Residue replacements in a nanobody against a bacterial DUF3892 domain-containing protein

Target, DUF3892 domain-containing protein: MLTQRKERKKMSSKAIAIRLNSGCTSPKTCNDISEIKIKEGSSSSWKTKAKVYDMVKASPGSIEVDRYPYPDLVPVLSKNNEKYVRSEPNDTEHDNLLKLPQE

Starting nanobody, numbered sequentially along the chain: QVQLVESGGGLVQAGGSLRLSCAASRRLSSIKSVAWFRQAPGKEREFVAKIILLRGVKTYGDSVKGRFTISRDNAEYLVYLQMDSLKPEDTAVYYCAAKLPPRGGSGSPSDFYWGQGTQVTVSS

Predicted structure:
């Protein structure tokens, strides 16, 4: 069992793959993603976009997209109050989350 | 390993200005990004501003756009948050955070570090 320390060091996990909503073959926005594969240490698991939203809202900066320049995932609510995530703005024109491998 | 120390917080009247500093224990050229977050009592931590140091890309939270400016010191150890037109709603503890580049190949984690925070209080 790990002892909680007062040190301010943390590690960002990586988003390494995506799954699209049922029937979606060509995503237009990050809200078309249904699940994201998150690597935490040596293991990885698929998580729903709503779960990933909750994770990054509670711990900003805790998950990065595994594609240069490794932007953070940021929580977003759609017009219909649907929780999802997107890449933070950076010096690229494209949302790196949408560029991850589809599995 | 990076240590971060925030400074420059204090009490200021609404409409006033304040400049926060984030001092890093290593050169900014070895750091991927520095960001400011804030947290008021009973609220979740809120993104304020970020600078991606390699190319100087700056981003801001919607509530501070046009009022706050993030910048870096030419001496390569300090990141600043200039806060203008302050409102009572800006009252919070302000934290800086720094991320290092990933230390390995695909899927490798990125270390990031938080400071202990500096209090900003804006009186009406």

All structures and outcomes here are computed predictions of the binding interface, not measurements.

1. Given P109V/F112W/Y113L, the variant is expected to bind far more weakly than the starting design, our first reference. In the binder's CDR3, Pro109 rests on target Met11 and Tyr113 on target Lys9. Phe112 pairs its backbone with target Lys10 and nestles among Met11, Ser12, Gly61 and Ser62. Tryptophan may be too large for that site, but the variant has no reliable pose and no single replacement can be blamed.

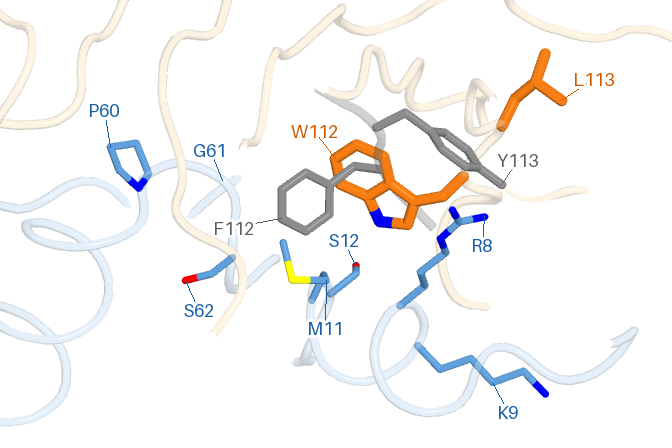
F112W and Y113L, with old side chains in gray, new ones in orange and target residues, including Lys9, Met11 and Gly61, in blue. Throughout, dashed lines are the polar contacts of just the one model drawn; the text counts only contacts that most of the models share.

2. Judged against the reference, S108P confers diminished predicted binding. Ser108 in CDR3 hydrogen-bonds through its backbone to target Lys14. Proline restricts the backbone and might disturb the loop in this sequence context, although the modelled complex is too uncertain to show how.

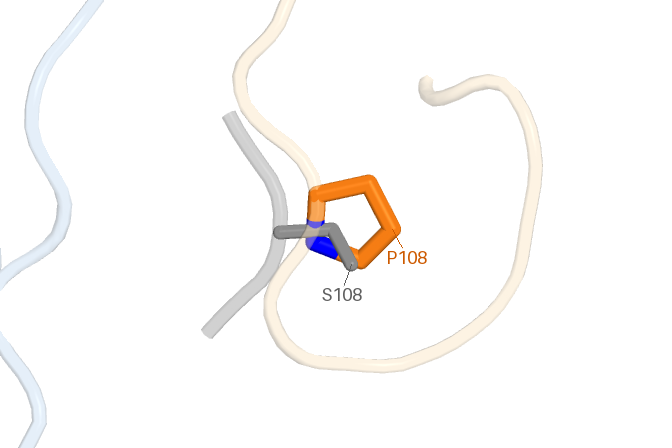
S108P on the binder, with no target residue near enough to be drawn.

3. For the binder carrying P102T/S108I/Y113L, predicted association is strongly disfavored relative to the reference. The original CDR3 residues meet target Tyr70, Lys14 and Lys9, respectively. Losing a proline and adding beta-branched side chains could reshape the loop, but there is no dependable pose, and the three effects cannot be separated.

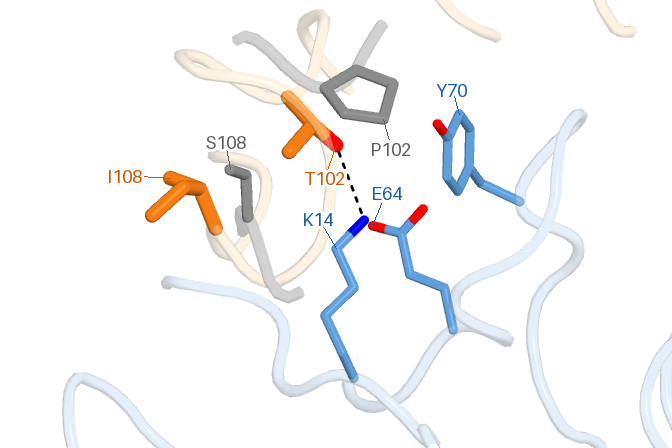
P102T and S108I beside target Lys14, Glu64 and Tyr70.

4. Against the target, the I52N form is predicted to perform about on a par with the reference, which stays in place. Ile52 in CDR2 lies against target Asn90, whereas the new amide hydrogen-bonds to the backbone of target Pro69. Binder Lys32, Leu54 and Arg55 also settle against target Tyr70, Tyr68 and Pro69. This edge seems to accept a polar residue, though the added contacts bring no net benefit.

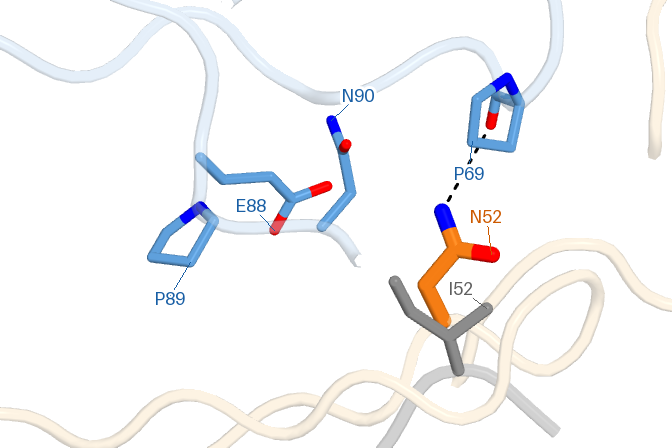
I52N among target Pro69, Glu88, Pro89 and Asn90.

5. K32Y/D111R/F112I on the binder sends predicted binding far below the reference. Lys32 in CDR1 originally forms a salt bridge with target Glu64, and Asp111 in CDR3 does so with target Lys9. Tyrosine removes the first charge, arginine reverses the second, and isoleucine takes away the well-packed ring at 112. Any of these could hurt, and the variant cannot be placed with confidence.

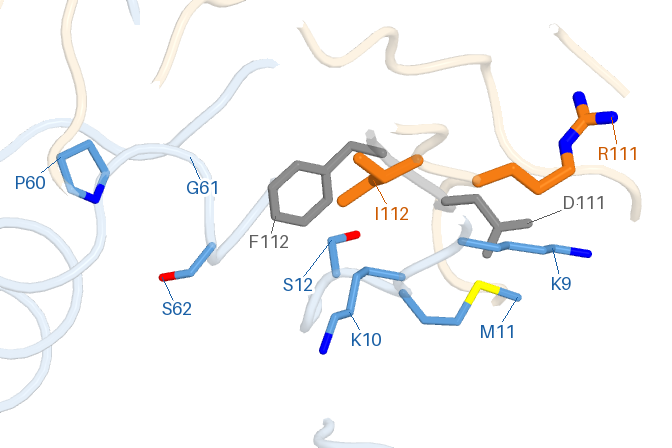
F112I and D111R near target Lys9 to Ser12 and Pro60 to Ser62.

6. Given R55K/S108K/P109V, the variant is expected to fall short of the reference in binding. Lys55 in CDR2 keeps the salt bridge to target Asp91, Lys108 keeps the backbone bond to target Lys14, and Val109 reaches target Ser12 and Lys14 as well as Met11. However, binder Lys50 loses its packing against target Glu88, and binder Val57 leaves target Asn90 and Asp91. A looser CDR2, or the extra positive charge beside target Lys14, may explain the decline.

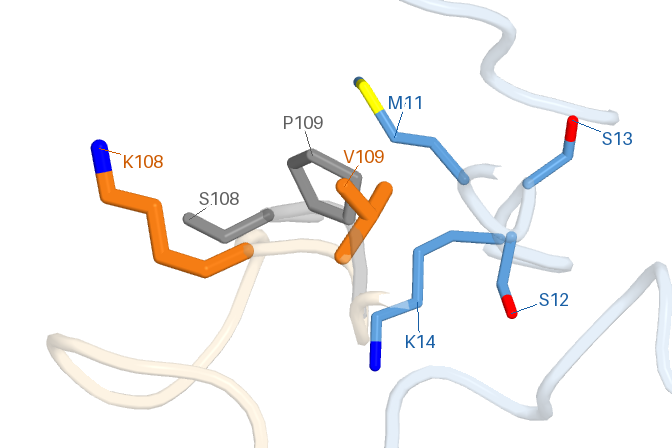
P109V and S108K alongside target Met11, Ser12, Ser13 and Lys14.

7. Judged against the reference, G107P greatly diminishes predicted binding. The backbone of Gly107 in CDR3 hydrogen-bonds to target Asp66. Proline has no amide hydrogen to donate and cannot adopt many of glycine's conformations. Either limitation is a plausible cause, though no trustworthy pose is available to check.

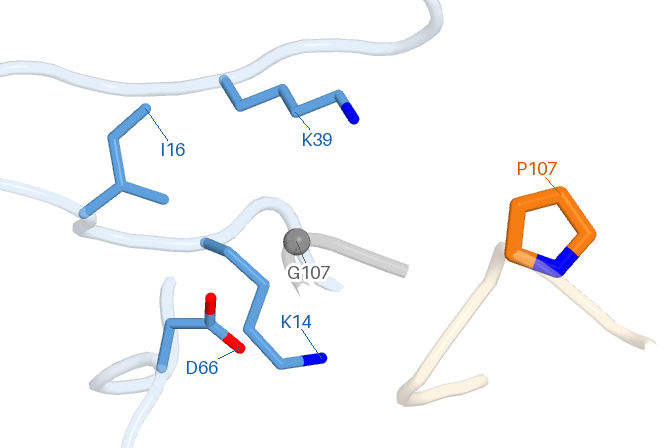
G107P laid onto the reference pose, with target Lys14, Ile16, Lys39 and Asp66.

8. For the binder carrying K50R/S108K/F112L, association is computed to be much less favorable than for the reference. Lys50 in CDR2 bridges target Asp72 and Glu88, and arginine keeps that charge in a bulkier shape. Lys108 adds a positive charge near target Lys14, while leucine offers less surface than Phe112 to the site around target Met11 and Gly61. The binding mode is unresolved, so all three remain suspects.

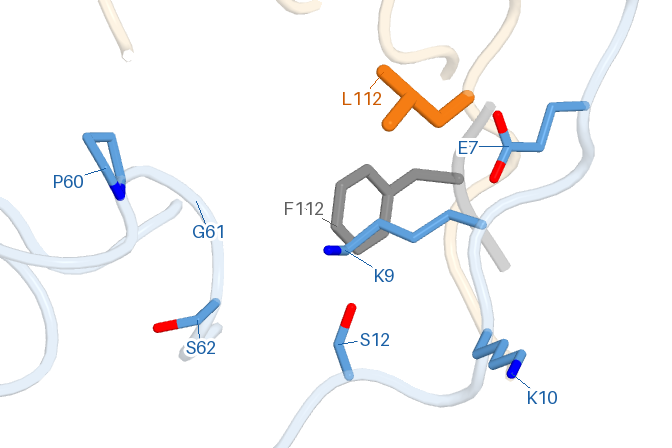
F112L with target residues including Lys10, Ser12, Gly61 and Ser62.

9. Against the target, the R55Y form is predicted to perform worse than the reference. Binder Arg55 has a salt bridge with target Asp91, which tyrosine gives up to lean on target Pro69. Binder Val57 also parts from Asp91. New contacts appear elsewhere, including a backbone hydrogen bond from binder Gly107 to target Lys39, but they apparently do not make up for the lost charge pair.

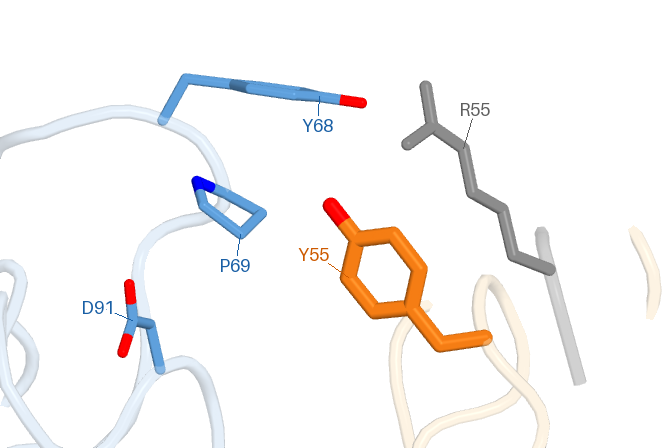
R55Y with target Tyr68, Pro69 and Asp91.

10. S110A on the binder leaves predicted binding about level with the reference and is not carried forward. Ser110 in CDR3 pairs its backbone with target Ser12 and offers its hydroxyl to target Lys14 and Glu64. Alanine loses the hydroxyl bonds but keeps and extends the backbone bonding to Ser12, while binder Lys99 loses its own bond to that residue. This suggests that the main chain matters more here than the hydroxyl.

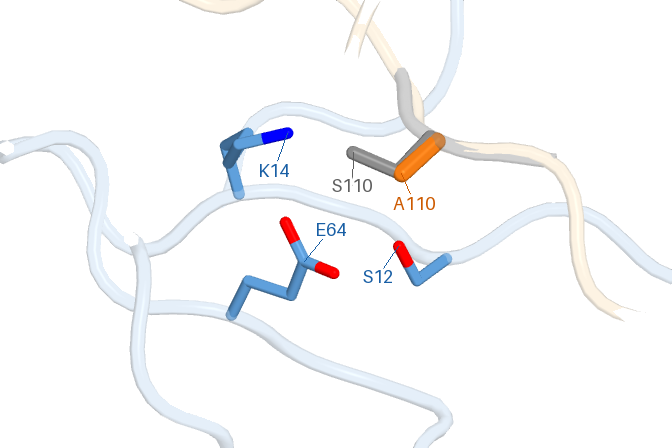
S110A next to target Ser12, Lys14 and Glu64.

11. Given P102G, the variant is expected to fall far short of the reference in binding. Pro102 in CDR3 sits against the ring of target Tyr70. Glycine removes that packing surface and frees a backbone that proline holds tightly. No convincing pose emerges, so the cost could come from the lost contact, a floppier loop or both.

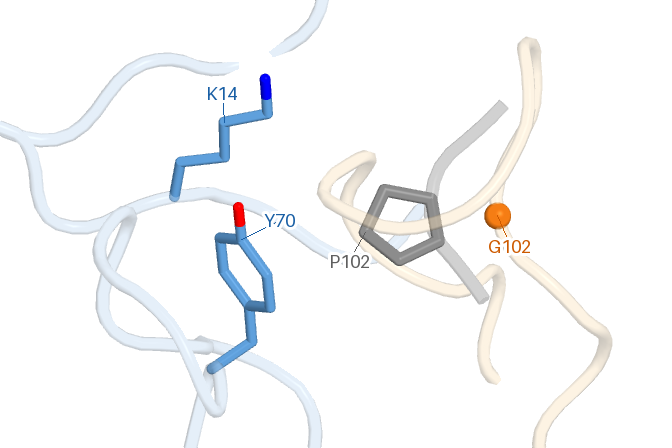
P102G near target Lys14 and Tyr70.

12. Judged against the reference, K99Y confers much weaker predicted binding. Lys99 in CDR3 forms salt bridges with target Glu64 and Asp72, and hydrogen-bonds to target Ser12 and the Gly61 backbone. A neutral aromatic ring is a poor substitute for a flexible amine between acidic groups. That is the likely problem, although the variant's placement is uncertain.

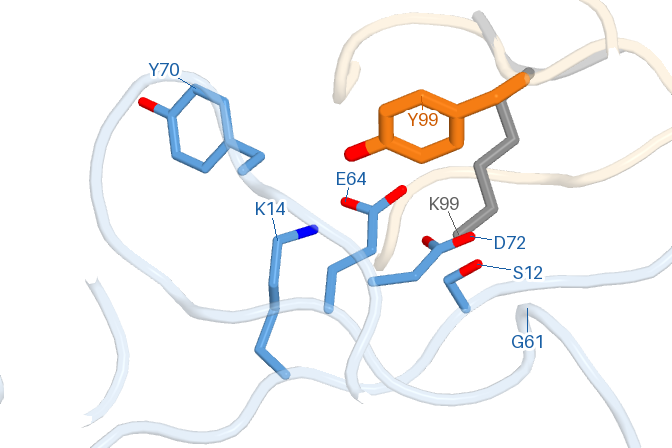
K99Y laid onto the reference pose, with target residues including Ser12, Gly61, Glu64 and Asp72.

13. For the binder carrying P109K, predicted association is heavily disfavored relative to the reference. Pro109 normally contacts target Met11, and the lysine variant yields no reliable complex. Lysine relaxes the backbone and brings positive charge toward a lysine-rich target segment. Both Val109 variants also lose ground, which fits a preference for proline, though they carry other replacements.

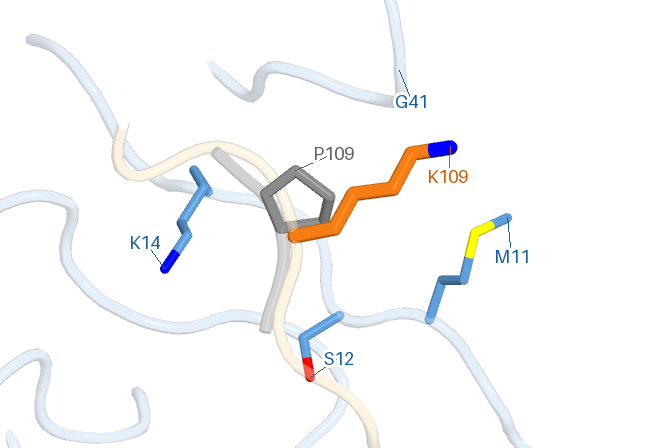
P109K beside target Met11, Ser12, Lys14 and Gly41.

14. Against the target, the G107N form is predicted to perform far worse than the reference. Unlike proline, asparagine could still donate a backbone hydrogen bond to target Asp66, yet it too gives no well-defined pose. The two results together suggest that binder position 107 needs glycine's small size or conformational freedom.

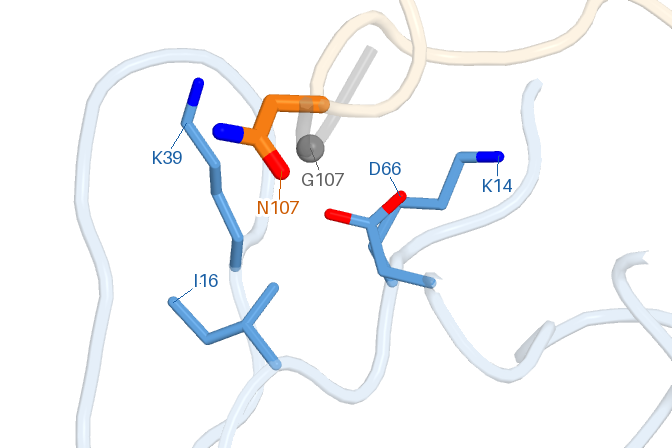
G107N with target Lys14, Ile16, Lys39 and Asp66.

15. I52N/S108P/D111E on the binder raises predicted binding above the reference, and this variant becomes the new reference. Pro108 keeps the backbone bond to target Lys14 and adds packing against Lys14, Glu64 and Tyr70. Glu111 lacks aspartate's salt bridge to target Lys9 but lies along both Lys9 and Met11, while Asn52 has no persistent partner. Binder Arg55 gains a hydrogen bond to target Tyr68, and binder Pro102 and Ser106 let go of target Tyr70 and Asp66. Since I52N alone is neutral, S108P alone is unfavorable and D111E is untested alone, the gain could come from Glu111 or from the combination.

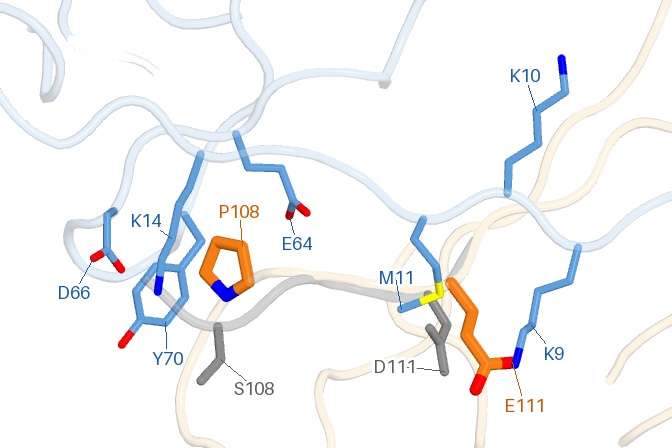
S108P and D111E with target residues including Lys9, Met11, Lys14, Glu64 and Tyr70.

16. Given Y113L, the variant is expected to surpass the new reference in binding, and it takes over that role. Tyr113 rests on target Lys9, whereas leucine makes no lasting contact and the pose shifts. Binder Phe47 and Lys50 now meet target Pro60, and Asn52 hydrogen-bonds to target Glu88. In exchange, framework Phe37 and Glu44 lose their packing on target Pro60 and Lys57. The benefit seems indirect, perhaps because the smaller side chain lets the binder reseat. Y113L is also present in variants 1 and 3, so a poor combination need not rule out each of its parts.

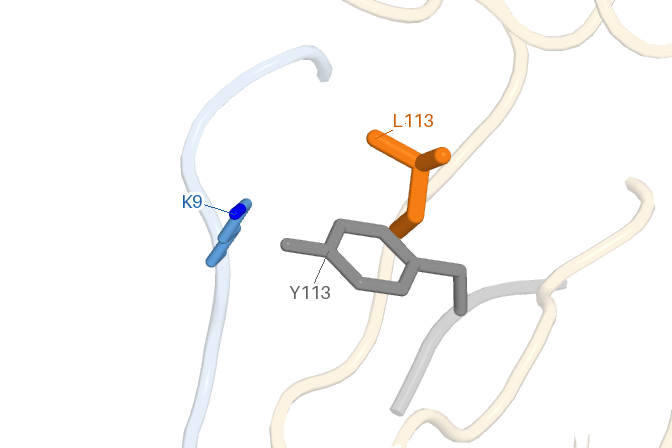
Y113L beside target Lys9.

17. Judged against this reference, G107D sharply diminishes predicted binding. Gly107 now only grazes target Tyr70, yet replacing it leaves no credible pose. Repulsion from target Asp66 may contribute, but proline and neutral asparagine also fare badly, so a need for glycine in the loop is the simpler inference.

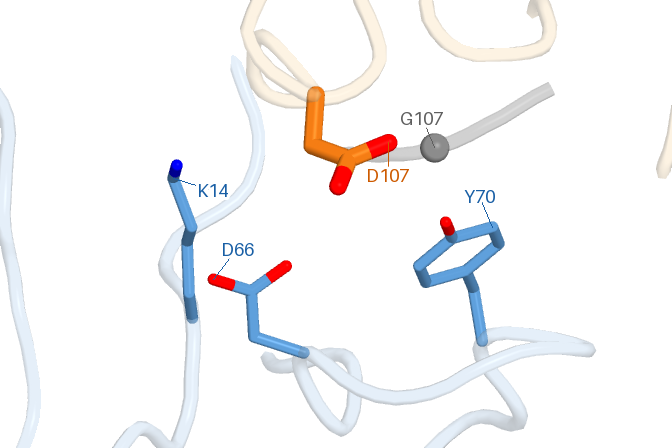
G107D laid onto the reference pose, with target Lys14, Asp66 and Tyr70.

18. For the binder carrying N52S/R55K/G107Y, modelled association is strongly disfavored relative to the reference. Ser52 scarcely reaches target Glu88, losing asparagine's hydrogen bond. Lys55 still touches target Asn90 but lacks arginine's salt bridge to Asp91 and its bond to the Pro89 backbone. Tyr107 lies against target Lys14 and Tyr70, while binder Pro108 loses its packing on Lys14 and Glu64. Tyrosine may be displacing its neighbor, although the CDR2 losses could matter as well.

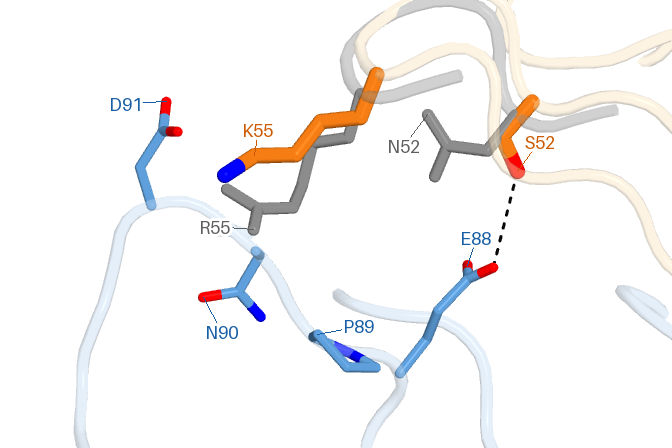
R55K and N52S facing target Glu88, Pro89, Asn90 and Asp91.

The best design overall is variant 16, which carries I52N/S108P/D111E/Y113L. It is predicted to bind far better than the start, with moderate confidence in the modelled interface.

Final sequence: QVQLVESGGGLVQAGGSLRLSCAASRRLSSIKSVAWFRQAPGKEREFVAKINLLRGVKTYGDSVKGRFTISRDNAEYLVYLQMDSLKPEDTAVYYCAAKLPPRGGSGPPSEFLWGQGTQVTVSS

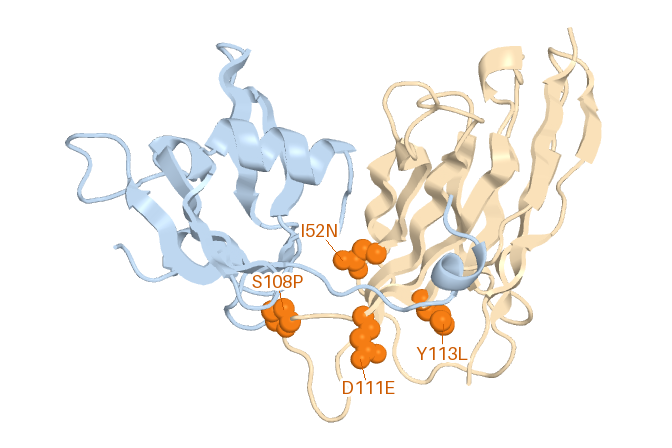
The whole final complex, with the target in pale blue, the binder in pale orange and the side chains that differ from the start as orange spheres.

For this target, the predictions favor a CDR3 that runs along target residues 10 to 14, with binder positions 110 and 112 pairing backbone to backbone with target Ser12 and Lys10. Position 110 accepts serine or alanine. Phenylalanine is the safest choice at 112, although its alternatives appear only in combinations. Keep glycine at 107 and proline at 102 and 109, probably for loop shape as much as for contact. Pro108 and Glu111 are favored as a set with Asn52, and on that background leucine is preferred to tyrosine at 113.

The predictions also favor positive side chains facing the target's acids: binder Lys32 and Lys99 at target Glu64, Lys99 and Lys50 at target Asp72, Lys50 at target Glu88, and Arg55 at target Asp91. Binder Asn52 adds a hydrogen bond to Glu88, and framework Phe47 supplies a nonpolar surface for target Pro60. Avoid trading the charges at 55 or 99 for tyrosine, adding positive charge at 108, 109 or 111 beside the target's lysines, or putting a side chain on 107.